The target was large ribosomal subunit protein bL9 from Syntrophobacter fumaroxidans.

Target sequence: MKVILTENLSSLGQIGQVVNVAPGYARNYLFPQGLALEATGKNVKELDHRKRVLAAKREKIRQEMLSVAEKINQVKLVLRRKVADEDKLYGSVSAADIQSALEERGFIVARKDIQLDQPIKQLGEFTVSVRVDAQIAATVGVVVEKEE

Starting minibinder sequence: PYELFSLDNEDDRYFIYRIFRYLAQIVVEGRARELSPEELEFIFRQMAEPEFRDAARRVARVLRRVIREQPGPEQPLTKSILAGVEEALRRSQ

Predicted complex (target, then binder):
Amino acid sequence: MKVILTENLSSLGQIGQVVNVAPGYARNYLFPQGLALEATGKNVKELDHRKRVLAAKREKIRQEMLSVAEKINQVKLVLRRKVADEDKLYGSVSAADIQSALEERGFIVARKDIQLDQPIKQLGEFTVSVRVDAQIAATVGVVVEKEE
Amino acid sequence: PYELFSLDNEDDRYFIYRIFRYLAQIVVEGRARELSPEELEFIFRQMAEPEFRDAARRVARVLRRVIREQPGPEQPLTKSILAGVEEALRRSQ
């Protein structure tokens, strides 16, 4: 019989998939455990509705992330650090520091989406790539100045 | 009520981060009225998950800054949203 998965089940498939299973398996395990629904015309129609709503929501979020990327492109973060030598920092500027500076500007960005191959260890002007969505990147200007 | 995504899936977790970012930006822009109660309930439920605790704290800090820096007719709604984020953070512990 055909069932709609309401959970990810590694042996059967992912949530929202319609899969074919033995009727006894569905009636004695899947349905009582809340792991699937029978793929009736009503349940399939509701599934299709939920898929359309989620797709529309994902597209709306993608459009908003384009706007966010454009705003981040215009940002210049100014970070002040103590120097150990002429222009060499006592420590460094990390992805976590850039994350916190972006937050102070109202931008929520995951640390792993800040593409910094190695911490910044010197004064100067830098550009850092920031992933905003799977296919949307921005660049933020980072200026490291001597702390007085 | 089932949802068509799972926190076991990395791509779905990335989508949740984008929703948190969206919430912060829409509030910063004074557009918080565009959020439905259903969307807010969904977002707060995700913020209660321990995995998202640090991101939810960052959202809360952004909202407190908006409340402090943008007085006006949107402020009561922003305060209500912040209360929801703070409640979700309490539940994440």
């Amino acid at each position: 019989m055909k069932v709609i998965l309401t959970e990810n089940l590694s042996s059967l498939g992912q949530i929202g998939q319609v899969v074919n299973v033995a009727p006894g398996y569905a009636r004695n395990y899947l349905f009582p455990q809340g792991l699937a629904l029978e793929a009736t015309g009503k349940n399939v129609k509701e599934l299709d509705h939920r898929k359309r709503v989620l797709a529309a929501k994902r597209e709306k979020i993608r459009q908003e992330m384009l706007s966010v990327a454009e705003k981040i492109n215009q940002v210049k973060l100014v970070l002040r650090r103590k120097v150990a030598d002429e222009d060499k920092l006592y420590g460094s500027v990390s992805a976590a520091d850039i994350q916190s500076a972006l937050e102070e500007r109202g931008f929520i960005v995951a640390r792993k989406d800040i593409q910094l191959d190695q911490p910044i260890k010197q004064l100067g002007e830098f550009t850092v790539s920031v992933r905003v969505d799977a296919q949307i990147a921005a660049t933020v200007g980072v200026v490291v100045e001597k702390e007085e | 009520p089932y949802e068509l995504f799972s926190l076991d899936n990395e791509d779905d977790r990335y989508f949740i981060y984008r929703i948190f970012r969206y919430l912060a930006q829409i509030v910063v822009e004074g557009r918080a009225r565009e959020l439905s109660p259903e969307e807010l309930e969904f977002i707060f439920r995700q913020m209660a998950e321990p995995e998202f605790r640090d991101a939810a704290r960052r959202v809360a800090r952004v909202l407190r800054r908006v409340i402090r820096e943008q007085p006006g007719p949107e402020q009561p709604l922003t305060k209500s949203i912040l209360a929801g984020v703070e409640e979700a953070l309490r539940r994440s512990q």

All structures and effects of sequence changes were inferred from computed predictions, not measured.

## Step 1: Y2->F and V62->I

Swapping Y2->F and V62->I left predicted binding about the same. In the binder's N-terminal loop, F2 still lay against target T6, L37 and R50 but lost a backbone hydrogen bond to R50. In helix 3, the larger I62 reached beyond target G106 to E103 and I108. The starting design remained the reference, the best so far and the basis for the next swaps.

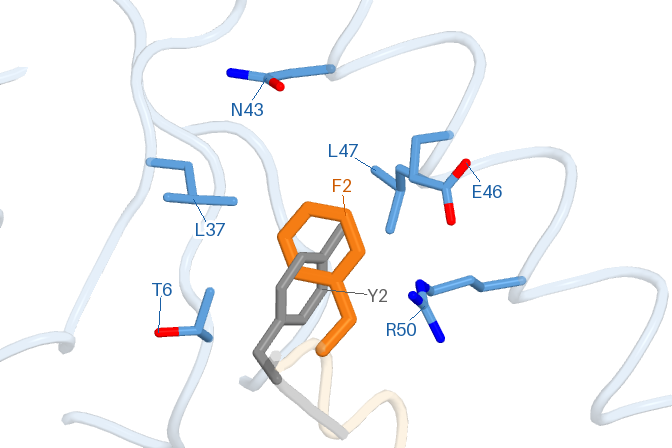
Y2->F near target T6, L37 and R50, with the old side chain gray, the new orange and target residues blue. Throughout, dashed lines are the polar contacts of just the one model drawn; the text goes by what most predictions agree on, which may be fewer bonds.

## Step 2: Y22->R and E49->R

Together, Y22->R and E49->R produced a large predicted loss. In helix 1, Y22 had hydrogen-bonded to target K60 and covered I61 and E64. Arginine paired with E64 but left I61 and brought positive charge near K60. Binder loop residue 49 had no stable target contact either way, so position 22 was the likelier cause, though it was not tested alone.

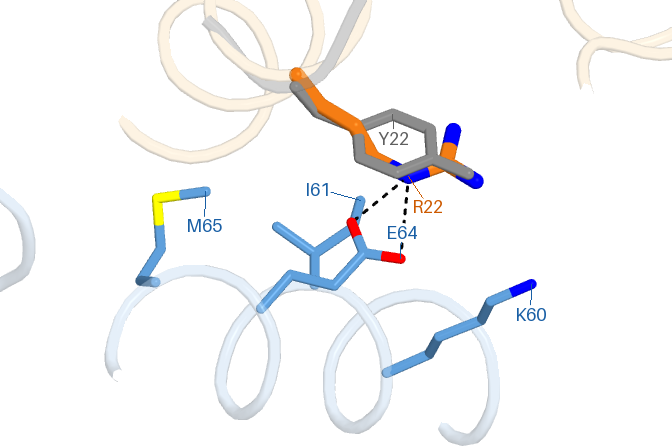
Y22->R beside target K60, I61 and E64.

## Step 3: Q25->W and R58->T

With Q25->W and R58->T, the design was predicted to bind worse. In helix 1, W25 traded contacts with target G106 and F107 for E64, S67 and K71. In helix 3, binder R58 had formed a salt bridge with target E103 and a hydrogen bond with Q99, and threonine made neither. The binder also shifted, further obscuring each swap's share.

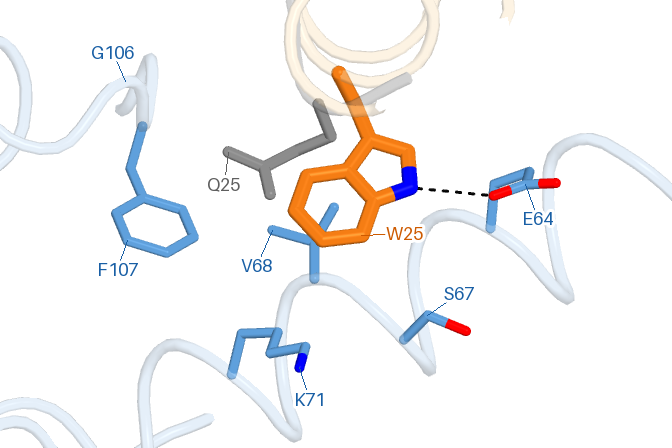
Q25->W among target E64, V68, K71 and F107.

## Step 4: R58->Q

The single binder swap R58->Q made predicted binding much weaker. Glutamine hydrogen-bonded to target E103 and touched I108, but no longer reached Q99. A neutral amide was apparently a poor substitute for a long, charged side chain beside this glutamate.

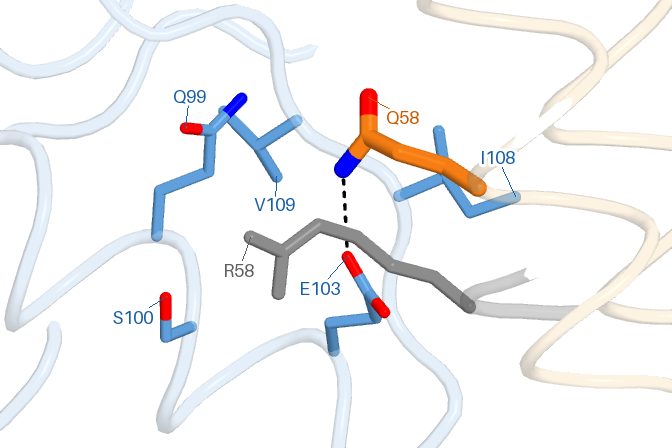
Binder R58->Q near target Q99, E103 and I108.

## Step 5: R58->T

On its own, binder R58->T gave a predicted loss. The short threonine touched only target I108, leaving Q99 and E103. This swap could therefore have accounted for the loss in step 3 without any harm from W25.

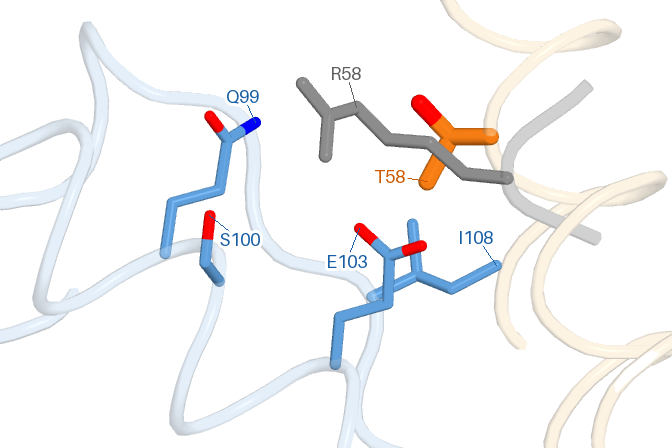
Binder R58->T with target Q99, E103 and I108.

## Step 6: Y2->Q and R58->S

Combining Y2->Q with R58->S gave a binder predicted to bind far worse. Q2 let go of target T6, L37 and R50, while S58 touched target E103 and I108 without arginine's polar bonds. The binder also moved on the target. Losing either the aromatic ring or the charge could have contributed.

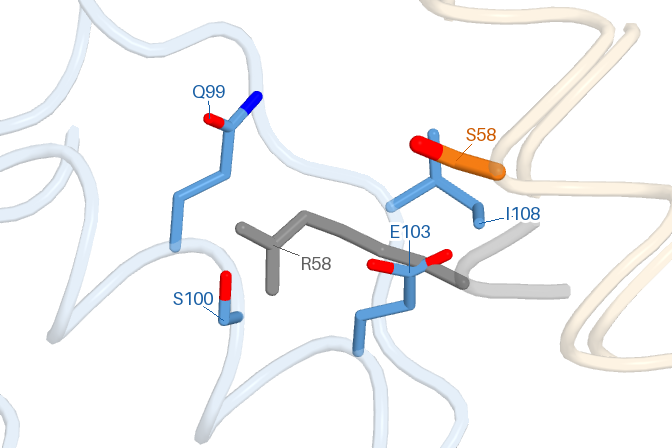
Binder R58->S beside target Q99, E103 and I108.

## Step 7: R58->Y

Predicted binding was weaker with binder R58->Y. Tyrosine lay against target Q99, E103, I108 and V109, hydrogen-bonding to E103 and the V109 backbone. Like every other replacement here, it lacked the salt bridge, suggesting that positive charge mattered more than broad contact.

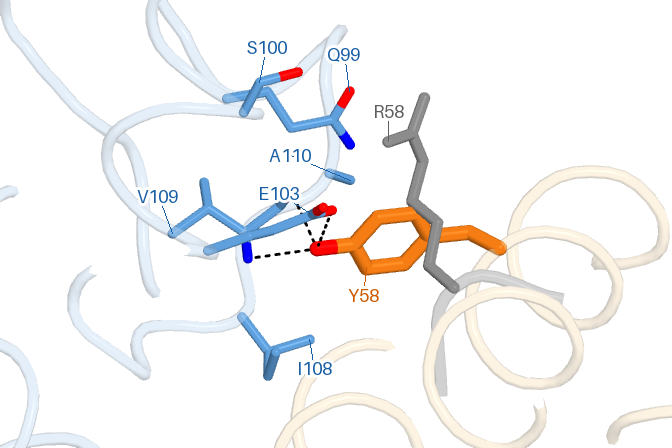
Binder R58->Y among target Q99, E103, I108 and V109.

## Step 8: S6->Q

The loop swap S6->Q brought a large predicted loss. Serine had only grazed target N8, and glutamine merely brushed target L54, so the local contacts did not explain it. Elsewhere, binder D12 lost its salt bridge to target R58, and binder F15 left target I61. The starting design was still the reference.

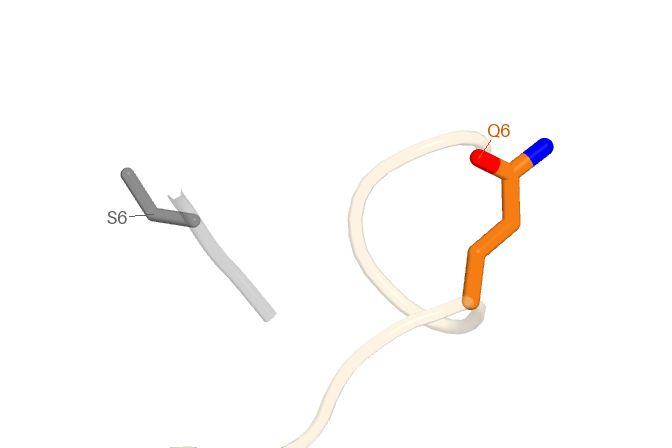
S6->Q, with the old binder overlaid on the new pose and no target residue near enough to draw.

## Step 9: R18->N and Q25->W

Pairing R18->N with Q25->W in helix 1 made predicted binding stronger. N18 kept contact with target M65 but gave up I61 and a salt bridge to D133. W25 lost glutamine's hydrogen bond to the target G106 backbone and spread across V68, K71 and F107, while binder E29 lost its salt bridge to K71. The broad indole plausibly suited this largely nonpolar patch, although neither swap was isolated. This design became the reference.

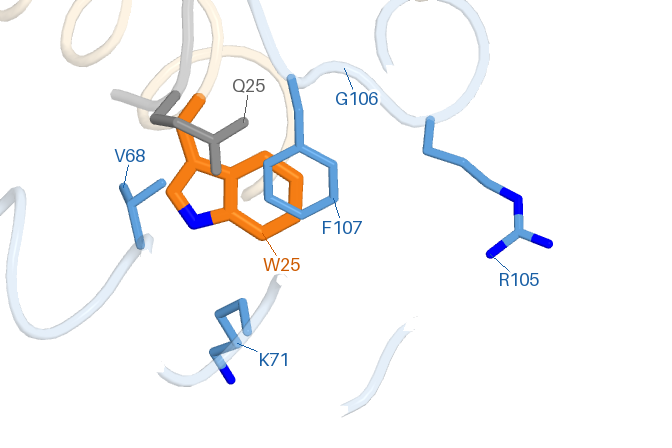
Q25->W against target V68, K71 and F107.

## Step 10: F15->V and Y17->W

The helix 1 swaps F15->V and Y17->W led to a predicted loss. F15 had spanned target L54, K57, R58 and I61, of which valine reached only R58. W17 kept tyrosine's contacts with target I108, V109 and A110 but lost the hydrogen bond to the A110 backbone. Either the reduced coverage or the missing bond may have been responsible.

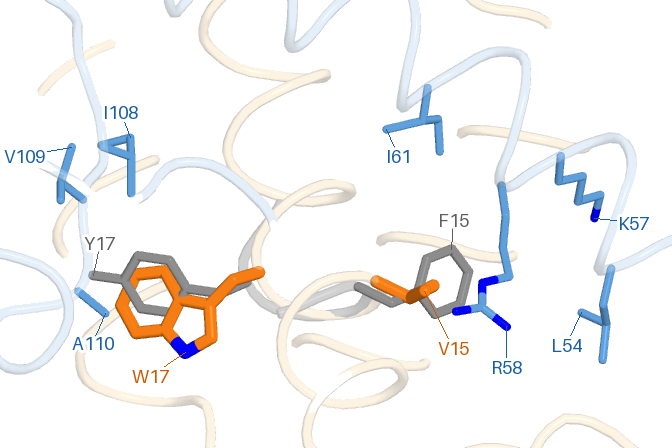
F15->V and Y17->W with target L54, R58, I61, I108 and A110.

## Step 11: Y14->R

A slight predicted gain followed Y14->R in helix 1. Tyrosine had hydrogen-bonded to target D113, and arginine formed a salt bridge with it instead. The new charge also sat near target R131, which may have limited the benefit. Nearby, binder N18 gained a hydrogen bond to target D133. The swap was carried into the reference.

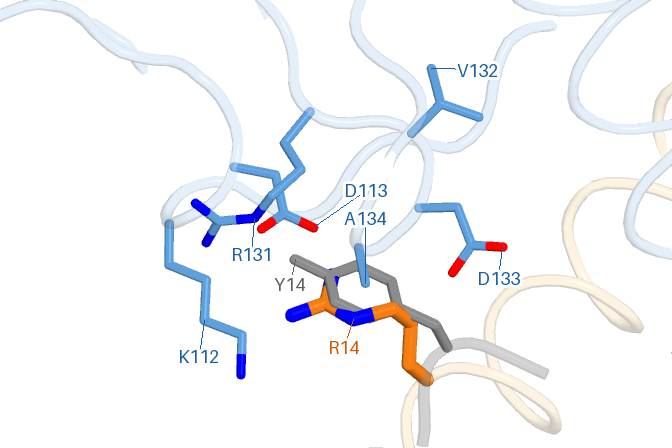
Y14->R near target D113, R131 and D133.

## Step 12: V62->H

The V62->H variant was predicted to bind worse. In helix 3, valine had rested on target E103 and G106, whereas histidine kept only G106. Since isoleucine had been tolerated in the paired swap of step 1, this site seemed to prefer an aliphatic side chain to a polar ring.

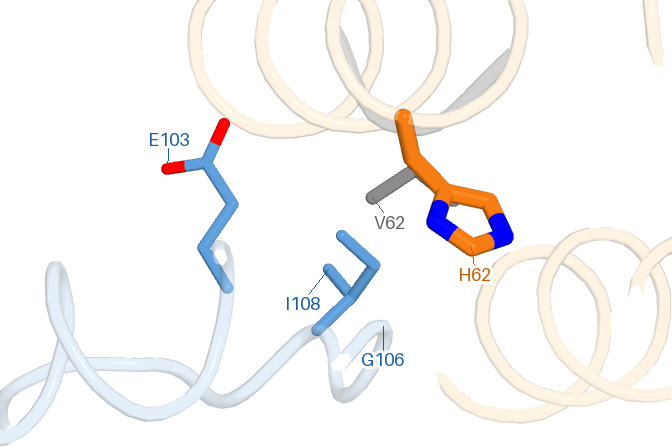
V62->H beside target E103, G106 and I108.

## Step 13: F5->L and R21->V

With F5->L and R21->V, predicted binding was slightly stronger. In the N-terminal loop, F5 had only skimmed target I15 and R58, while leucine settled on target L54. In helix 1, V21 kept contact with target M65, V68 and I108 but lost arginine's hydrogen bonds to the I108 and V132 backbones. Nonpolar contact apparently sufficed there. The binder's tip also rearranged, with P1 meeting target V53, L54 and K57 as Y2 left target T6 and L37. Both swaps entered the reference, their separate effects unknown.

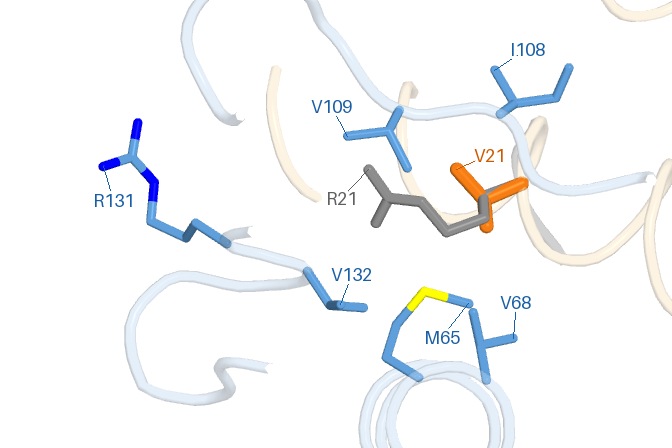
R21->V among target M65, V68, I108 and V132.

## Step 14: V21->A

After V21->A, predicted binding was essentially unchanged. Alanine still touched target M65 and I108 but no longer V68, suggesting that this position needed little bulk. The reference kept valine.

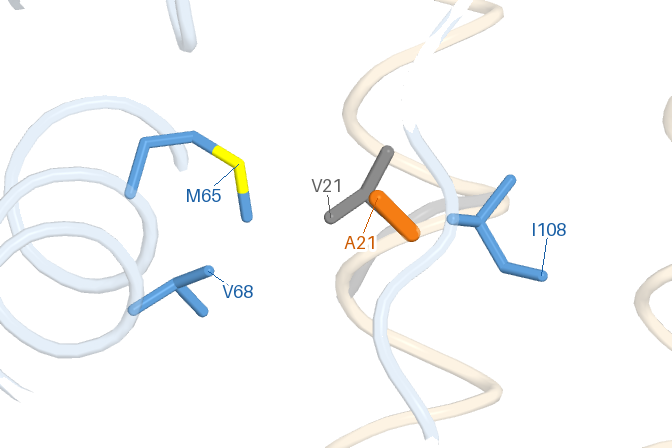
V21->A with target M65, V68 and I108.

## Step 15: L4->I and W25->V

Swapping L4->I and W25->V gave a slight predicted loss. Binder loop residue I4 retained target R50, K51 and L54 and added G16, though binder P1 lost its contacts. V25 held only target F107, giving up V68, K71 and G106. That retreat was consistent with a preference for a large ring at position 25, but the loop swap could also have contributed. Neither was kept.

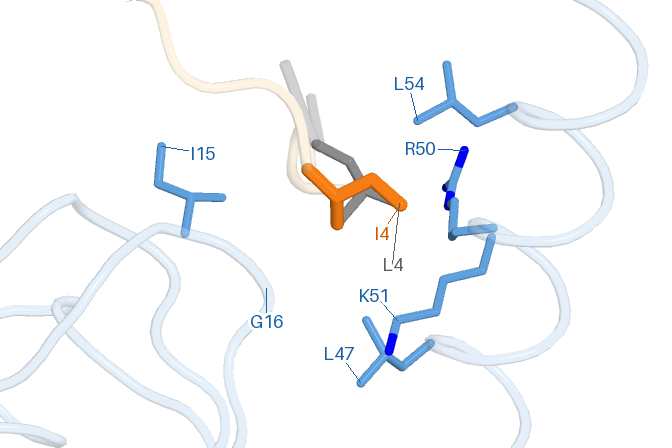
L4->I near target G16, R50, K51 and L54.

## What the predictions favored

The best design was the reference from step 13, carrying F5->L, Y14->R, R18->N, R21->V and Q25->W. It was predicted to bind far better than the start.

Final sequence: PYELLSLDNEDDRRFIYNIFVYLAWIVVEGRARELSPEELEFIFRQMAEPEFRDAARRVARVLRRVIREQPGPEQPLTKSILAGVEEALRRSQ

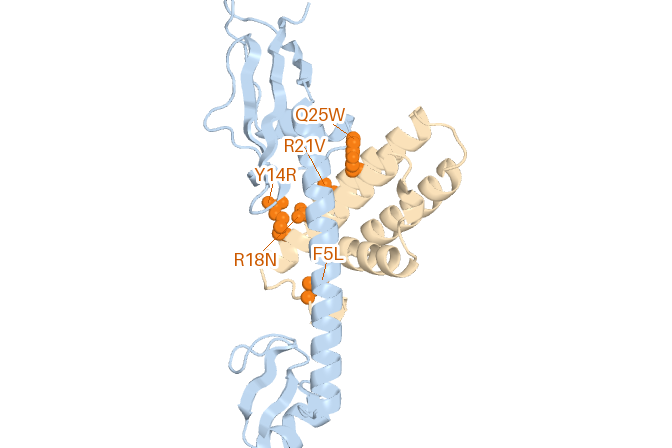
The final complex, with the target pale blue, the binder pale orange and side chains that differ from the start as orange spheres.

The predictions favored a binder whose helix 1 laid aromatic rings along the target's helical surface: F15 over target L54 and I61, Y22 by target K60 and I61, and W25 over target V68 and F107. The evidence for each came from paired swaps, as did that for leucine at binder position 5 and asparagine at 18. A small nonpolar residue sufficed at 21, and an aliphatic one suited 62. Arginine was favored opposite target acids, clearly at binder position 58 facing E103 and slightly at 14 facing D113.

The predictions argued against neutral replacements for binder R58, histidine at 62 and glutamine at 6. With less certainty, they also disfavored shrinking F15 or W25 and placing a positive charge at position 22, beside target K60.